An aspartate stands out on a helix of this target, with two more aspartates and a glutamate close by. Beside this acidic patch lie a partly nonpolar helical surface, a pair of arginines and the edge of a strand. The target is a bacterial cyclic nucleotide-binding domain-containing protein, and the binder is a nanobody. All structures and binding effects described here come from computation, not from laboratory measurement.

Target sequence: MSELARIETVVFLQSVDVFSYCKAEEVLRIAAIAQERSVAAGEKIYSANEPAEAMFCVVRGSVKVEPGNGETKIVGPLATFGGVDILRSRLRTTSATAETDTLLLAIESDDLFDLLSNNIEIVKALFRHLIERFQHE

Starting nanobody: QVQLQESGGGLVQPGGSLRLSCAASGFTDSINVARWYRQAPGEEREFVAFILVDLGETNYADSVKGRFTISRDNGKNTLYLQMNSLKPEDTAVYFCVAGSRTRPRSWGQGTQVTVSS

A model of the two together, with the target as the first chain:
Amino acid sequence: MSELARIETVVFLQSVDVFSYCKAEEVLRIAAIAQERSVAAGEKIYSANEPAEAMFCVVRGSVKVEPGNGETKIVGPLATFGGVDILRSRLRTTSATAETDTLLLAIESDDLFDLLSNNIEIVKALFRHLIERFQHE
Amino acid sequence: QVQLQESGGGLVQPGGSLRLSCAASGFTDSINVARWYRQAPGEEREFVAFILVDLGETNYADSVKGRFTISRDNGKNTLYLQMNSLKPEDTAVYFCVAGSRTRPRSWGQGTQVTVSS
């Protein structure tokens, strides 16, 4: 059964950095394709070289992300992971494992791209986020 | 387990109509996203139609706009694809795909649609 009411999902996603330039109506559409995934401590979410089929937002708990040749990163609430792989390529460049019992929102790549193909304003918002990140780095 | 079963395919003459159904079982909550894909022999699978159920928003491939309509049953987890003005180019196996807020997307086995004289 769902752990989040629909409005709680929308409010949560409004606080997620990658969606910060989306309007409320656009966040509603992102929330409408999101699915909850509960992951037990120690359970793998994905492994390197697997097909990249989703991006994830952490609702609660924590996730360890292990790049093949980079530093291990701990991802907590309001952060996202796995999104670069679905935008750049179809293969995972990292492994992700729940450190604690974790609740995620998953956005499957096919759902995301279908949504983007019909919602240019969401595409523009994501692009603005990327440009801002580039300009401040 | 979530299961999707397509039905309603068959042989039809050009200009004809078919209505495909996709019966979904094993969901504990309402379907929130659904799609139809099709695959012709020797070709890659092609997007046909998408519905975002909670918002009532739909999207279609350019090749089927104005001819096909995706919908769902109000009281059941059943999806439909109404196909009008069918052309030989629409010949393919049609697959439904659906999920919910708590269940990942699942694929049906497909139903054959053949449009020929």
């Amino acid at each position: 059964m769902s752990e989040l009411a629909r409005i709680e999902t929308v409010v949560f996603l409004q606080s997620v950095d990658v969606f910060s330039y989306c309007k409320a109506e656009e966040v509603l559409r992102i929330a409408a394709i999101a699915q909850e995934r509960s992951v037990a401590a120690g359970e793998k979410i994905y492994s390197a070289n697997e097909p990249a089929e989703a991006m994830f937002c952490v609702v609660r708990g924590s996730v360890k992300v292990e790049p093949g040749n980079g530093e291990t990163k701990i991802v907590g609430p309001l952060a996202t992971f796995g999104g670069v792989d679905i935008l750049r390529s179809r293969l995972r460049t990292t492994s992700a494992t729940a450190e604690t019992d974790t609740l995620l929102l998953a956005i499957e790549s096919d759902d995301l791209f279908d949504l983007l193909s019909n919602n240019i304003e969401i595409v523009k918002a994501l692009f603005r986020h990327l440009i801002e990140r580039f300009q401040h780095e | 387990q979530v299961q999707l079963q397509e039905s309603g395919g068959g042989l039809v003459q050009p200009g004809g109509s078919l209505r495909l159904s996709c019966a979904a079982s094993g969901f504990t909550d309402s379907i929130n996203v659904a799609r139809w894909y099709r695959q012709a022999p020797g070709e890659e699978r092609e997007f046909v139609a998408f519905i975002l159920v909670d918002l009532g928003e739909t999207n279609y491939a350019d090749s089927v706009k104005g001819r096909f309509t995706i919908s769902r049953d109000n009281g059941k987890n059943t999806l439909y694809l109404q196909m009008n003005s069918l052309k030989p180019e629409d010949t393919a196996v049609y697959f439904c795909v659906a999920g919910s807020r708590t269940r990942p997307r699942s694929w049906g086995q497909g139903t054959q649609v053949t449009v020929s004289s």

Numbering runs sequentially along each chain, not by an antibody scheme. The central aspartate is the target's D111, and its acidic neighbors are E108, D110 and D114. In the starting model, the nanobody reaches this patch with R35 from CDR1 and R105 from CDR3. From CDR2, D54 and E57 pair with the target's R6 and R29, while L55 rests against its R29 and A32. Each mutant is built on the incumbent, the best design so far, and compared with it. Mutations always refer to the nanobody.

The first mutant, D54V+R103P, falls far behind in the prediction and yields no reliable model of the complex. Valine cannot keep the salt bridge between D54 and the target's R6. R103 only grazes the target's Q35, but proline there could constrain CDR3. Either change, or both, may be responsible.

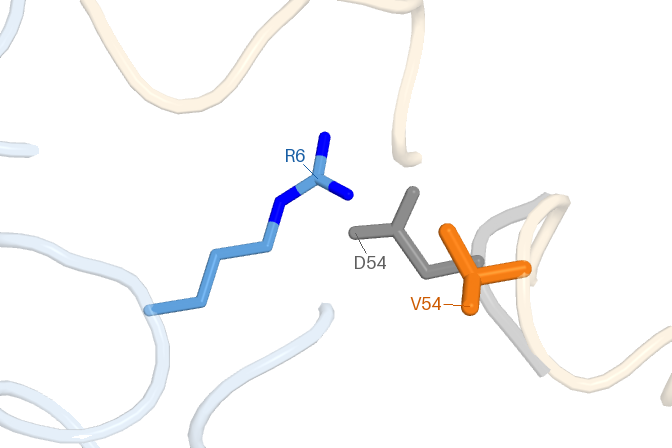
D54V beside the target's R6, with the old side chain in gray, the new one in orange and the target's residues in blue. Throughout, dashed lines are the polar contacts of just the one model drawn; some don't hold up in repeat predictions, and the text doesn't count them.

With R105K, predicted binding is reduced. The arginine forms a salt bridge with the target's D111 and hydrogen bonds with its E108 and the backbone of its I33. Lysine pairs with both D111 and E108 but loses those hydrogen bonds, and new ones elsewhere do not compensate. Positive charge alone seems insufficient, perhaps because arginine's broad guanidinium group fits the spot better.

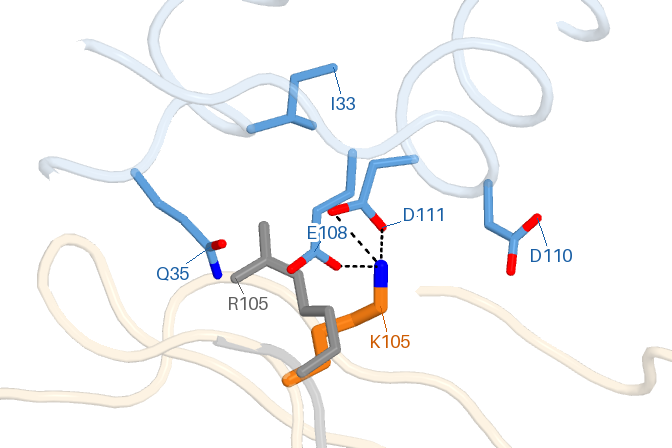
R105K with the target's I33, Q35, E108, D110 and D111.

D54G comes out behind in the prediction. Glycine has no steady contact with the target, so the packing and salt bridge against its R6 disappear. Although the nanobody's V33 and R101 gain contacts, the result suggests that an acid facing R6 is worth keeping.

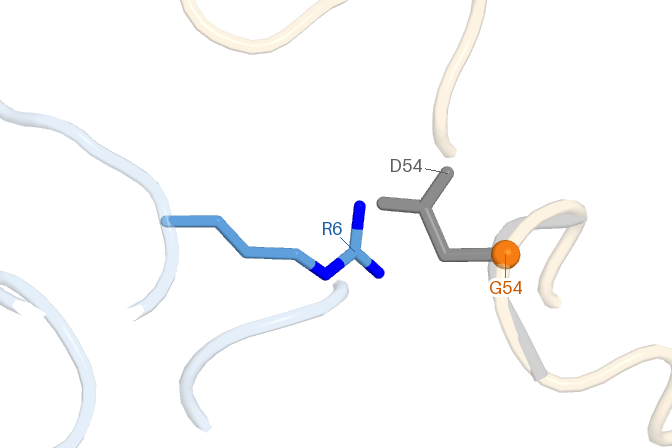
D54G next to the target's R6.

T58N leaves predicted binding essentially unchanged. This CDR2 threonine only brushes the target's N118, and asparagine makes no lasting contact, so there is little to lose or gain. The starting design remains the incumbent.

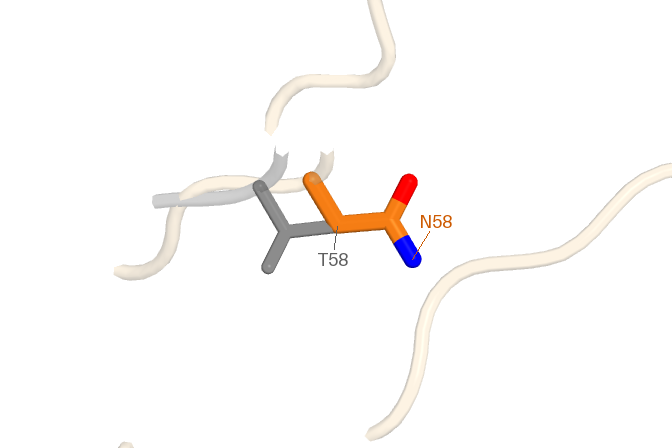
T58N, with no target residue near enough to be drawn.

For R35P, predicted binding is sharply reduced, and the nanobody cannot be placed with confidence. R35 bridges the target's D111 and D114. Proline removes that charge and may also distort the strand that carries it, so this mutant cannot distinguish lost pairing from a disturbed fold.

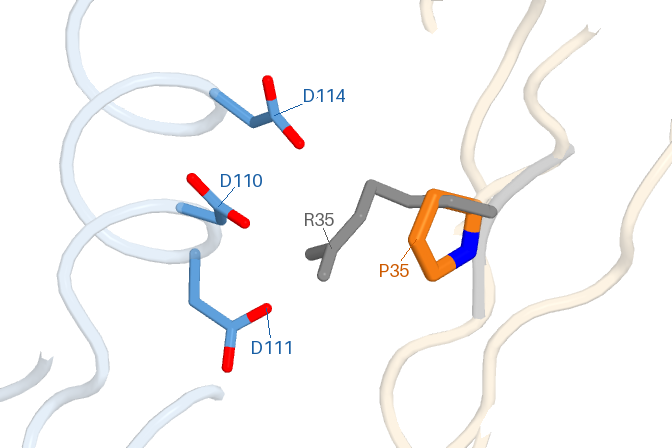
R35P laid onto the incumbent's pose, with the target's D110, D111 and D114.

R103S improves predicted binding, and this mutant becomes the incumbent. Both arginine and serine make only glancing contact with the target's Q35, so the contacts do not explain the gain. Possibly CDR3 is better off without a long, charged side chain that has no partner.

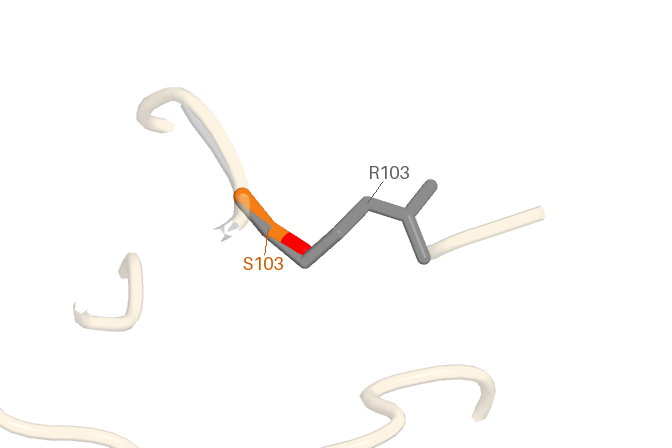
R103S, with no target residue within drawing distance.

E57I+R105P comes out far behind in the prediction, with no dependable docking. Isoleucine cannot form the salt bridge that E57 makes with the target's R29. Proline removes the pairing of R105 with the target's D111, along with a backbone NH available for hydrogen bonding. With charged contacts removed on both sides of the site, the loss cannot be assigned to one mutation.

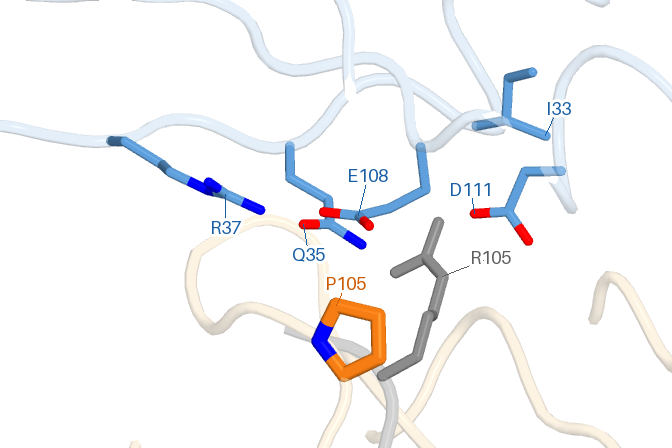
R105P with the target's I33, Q35, R37, E108 and D111.

Predicted binding is reduced by T102Y+P104N, both in CDR3. Threonine lies against the target's S2, whereas tyrosine also hydrogen bonds to it and reaches E36. Asparagine turns the proline's marginal contact with the target's R37 into a hydrogen bond. However, the nanobody's L52 leaves the target's A32, and its R101 loses a hydrogen bond to the backbone of the target's L4. The new contacts may come at the cost of the loop's shape or the overall fit.

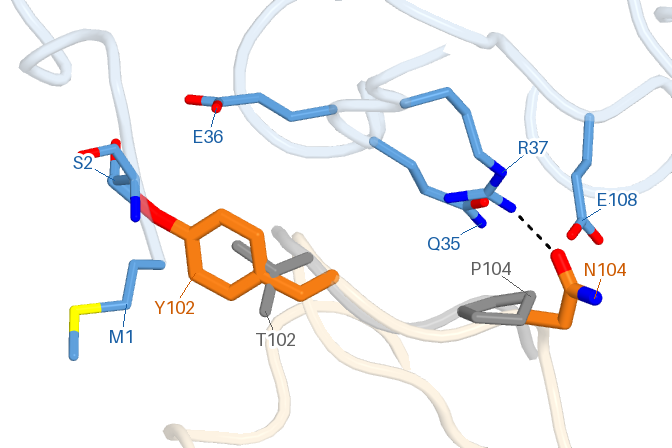
T102Y+P104N among the target's S2, Q35, E36, R37 and E108.

L55F comes out ahead in the prediction and is carried forward with R103S. Leucine covers the target's R29 and A32, and phenylalanine keeps both while extending to L28. A broad ring plausibly suits this surface of nonpolar side chains and the aliphatic stem of an arginine. The interface also shifts elsewhere. The nanobody's V33, R35 and E57 gain contacts with the target's D111, D110 and N119, respectively, while its F47 and N59 lose packing and R105 gives up its hydrogen bond to the target's I33.

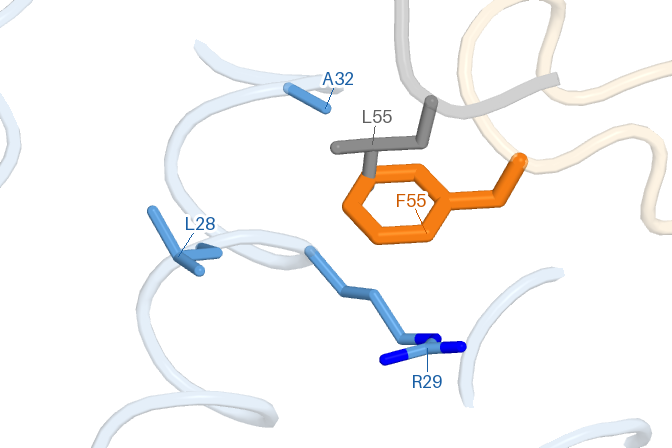
L55F against the target's L28, R29 and A32.

With F55L+R105I, predicted binding is greatly reduced and no convincing complex forms. Returning to leucine gives up the reach to the target's L28, but the previous incumbent docks with that same leucine. Since this mutant differs from that design only by R105I, the collapse points to the isoleucine, which cannot replace the arginine's salt bridges to the target's D110 and D111.

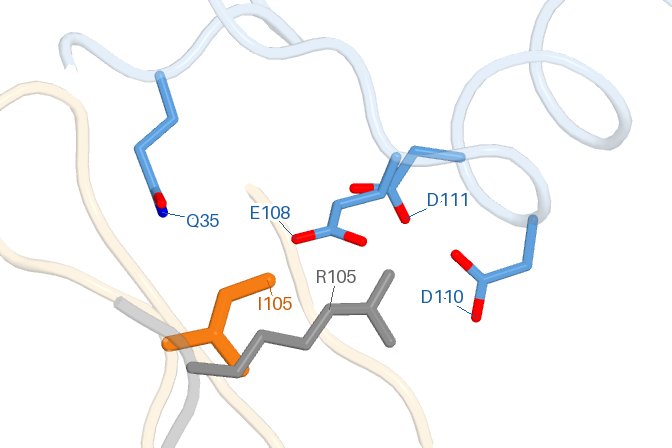
R105I laid onto the incumbent's pose, with the target's Q35, E108, D110 and D111.

E57Q reduces predicted binding. Glutamine is about the size of glutamate and still hydrogen bonds to the target's R29 and N119, but the salt bridge and packing against R29 are gone. So conservative a swap suggests that the negative charge itself matters here.

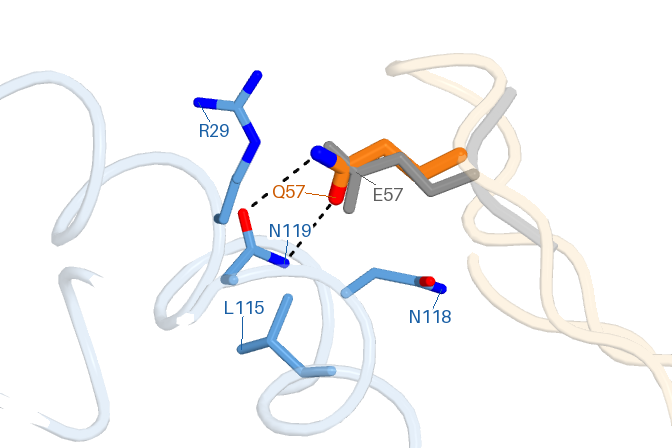
E57Q with the target's R29, L115, N118 and N119.

R35L lands far behind in the prediction, without a trustworthy binding mode. In the incumbent, R35 pairs with the target's D110, D111 and D114 and hydrogen bonds to the backbone of D110. Leucine offers these carboxylates nothing. It should be much easier on the strand than proline, so the missing charge is a likely explanation for both results.

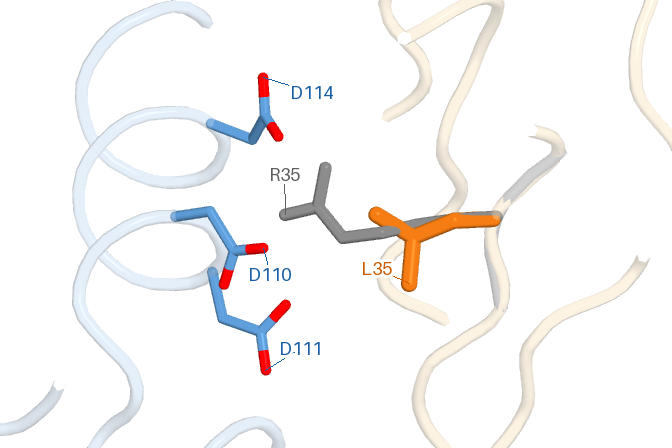
R35L laid onto the incumbent's pose, facing the target's D110, D111 and D114.

The mutant F50G+T102V shows reduced predicted binding. Glycine removes the CDR2 ring that lies against the target's D114, and the nanobody's N59 trades its hydrogen bond to that aspartate for simple packing. Valine settles against the target's S2, where the threonine in this incumbent only skims E36. The lost ring looks the likelier cause, though the two mutations are not tested separately.

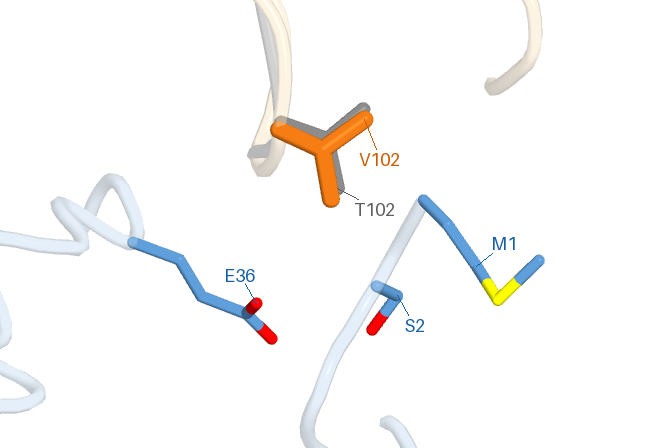
T102V near the target's M1, S2 and E36.

R35I+R101L drops far behind in the prediction, and the model finds no secure placement. Isoleucine again takes the charge away from the target's aspartates. Leucine at 101 would relieve a close approach between like charges at the target's R6, but it also forfeits a salt bridge with the target's E36. Given what R35L does alone, this says little about position 101.

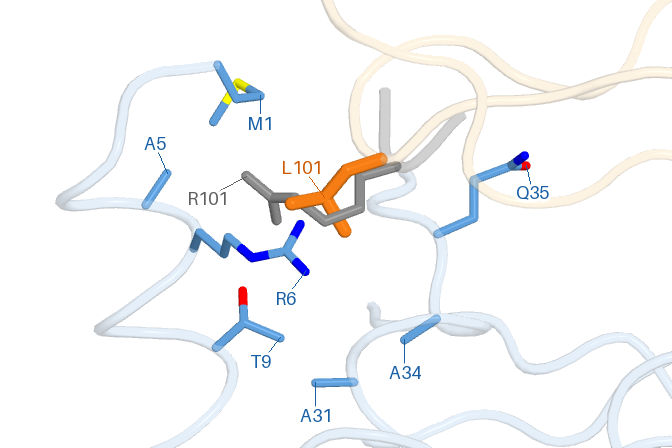
R101L laid onto the incumbent's pose, with the target's A5, R6, T9, A34 and Q35.

F55K cuts predicted binding severely. Where the ring covers the target's L28, R29 and A32, lysine scarcely reaches L28, and the nanobody's E57 and N59 lose hydrogen bonds to the target's N119 and D114. A positive charge is probably unwelcome on a nonpolar patch next to R29.

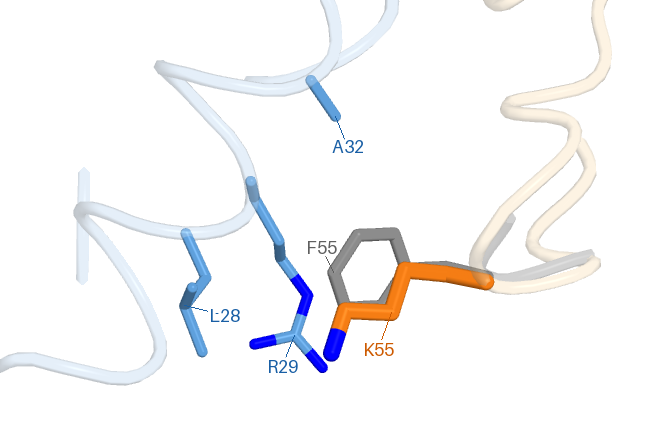
F55K with the target's L28, R29 and A32.

For D54E+G99K, predicted binding is improved, and both mutations join the incumbent. Glutamate preserves the salt bridge with the target's R6. In CDR3, where glycine has no steady contact, lysine forms salt bridges with the target's E108 and D111 and a hydrogen bond to the backbone of its I33. Another positive group at the acidic patch is the more obvious source of the gain, but neither mutation is isolated, and the longer acid may contribute.

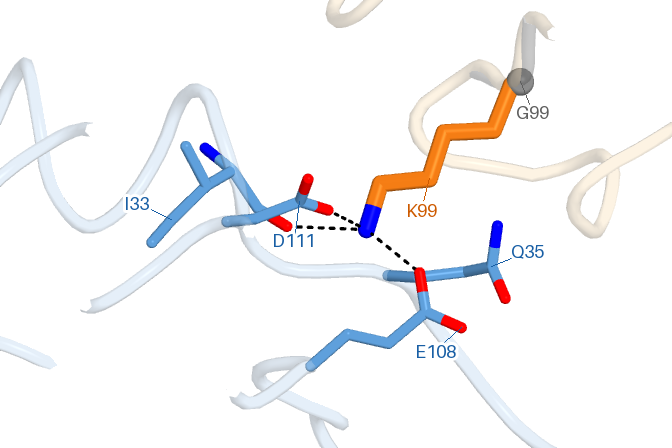
G99K with the target's I33, Q35, E108 and D111.

F55I comes out behind in the prediction. Isoleucine keeps contact with the target's R29 but not with L28 or A32. The nanobody's K99 also loses its hydrogen bond to the target's I33, and its R101 moves near the like charge of R6. Being hydrophobic is apparently not enough, and a compact, branched side chain seems unable to span the surface that the ring covers.

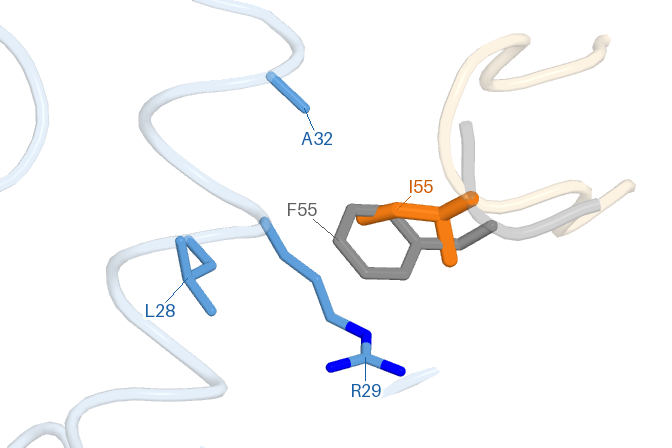
F55I beside the target's L28, R29 and A32.

With R35W+K99R, predicted binding falls steeply and no credible complex emerges. Tryptophan puts a bulky, neutral ring where R35 meets the target's D110, D111 and D114. Arginine at 99 retains the charge that faces the target's E108 and D111. The other substitutions of R35 make the tryptophan the main suspect, although the arginine at 99 cannot be judged separately.

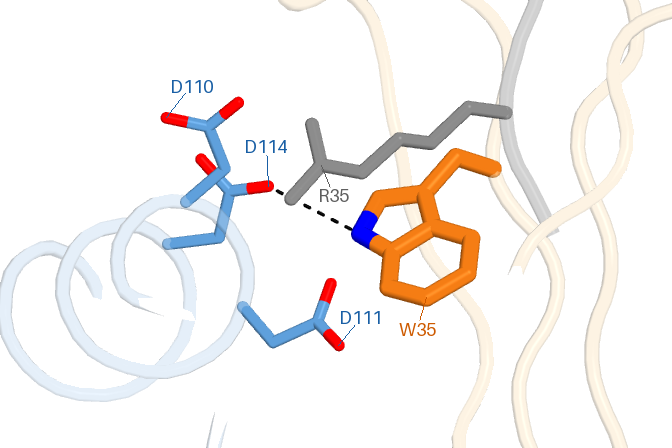
R35W with the target's D110, D111 and D114.

The best design overall carries D54E+L55F+G99K+R103S. It comes out far ahead of the starting nanobody in the prediction, and its interface is modelled with confidence.

Final nanobody: QVQLQESGGGLVQPGGSLRLSCAASGFTDSINVARWYRQAPGEEREFVAFILVEFGETNYADSVKGRFTISRDNGKNTLYLQMNSLKPEDTAVYFCVAKSRTSPRSWGQGTQVTVSS

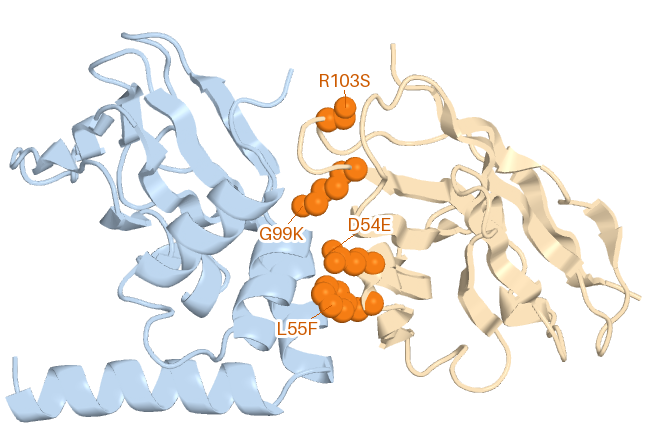
The whole final complex, with the target in pale blue, the nanobody in pale orange and the side chains that differ from the start as orange spheres.

Above all, the predictions favor positive side chains facing the target's E108, D110, D111 and D114. That means arginine at nanobody positions 35 and 105, where even lysine at 105 falls short, supported by the lysine at 99 that arrives together with D54E. Across the site they favor acids, with aspartate or glutamate at 54 for the target's R6 and glutamate at 57 for its R29. At 55, phenylalanine does best of the side chains tried on the target's L28, R29 and A32. Serine is preferred to arginine at 103, position 58 tolerates asparagine, and F50 is probably worth keeping against the target's D114.

The changes to avoid, by these predictions, are uncharged residues at 35 or 105, neutralizing either CDR2 acid, and a positive charge or a smaller, branched side chain at 55. Extra contacts around the tip of CDR3 are no guarantee of better predicted binding, and the models favor matching the target's charges while covering its small nonpolar patch.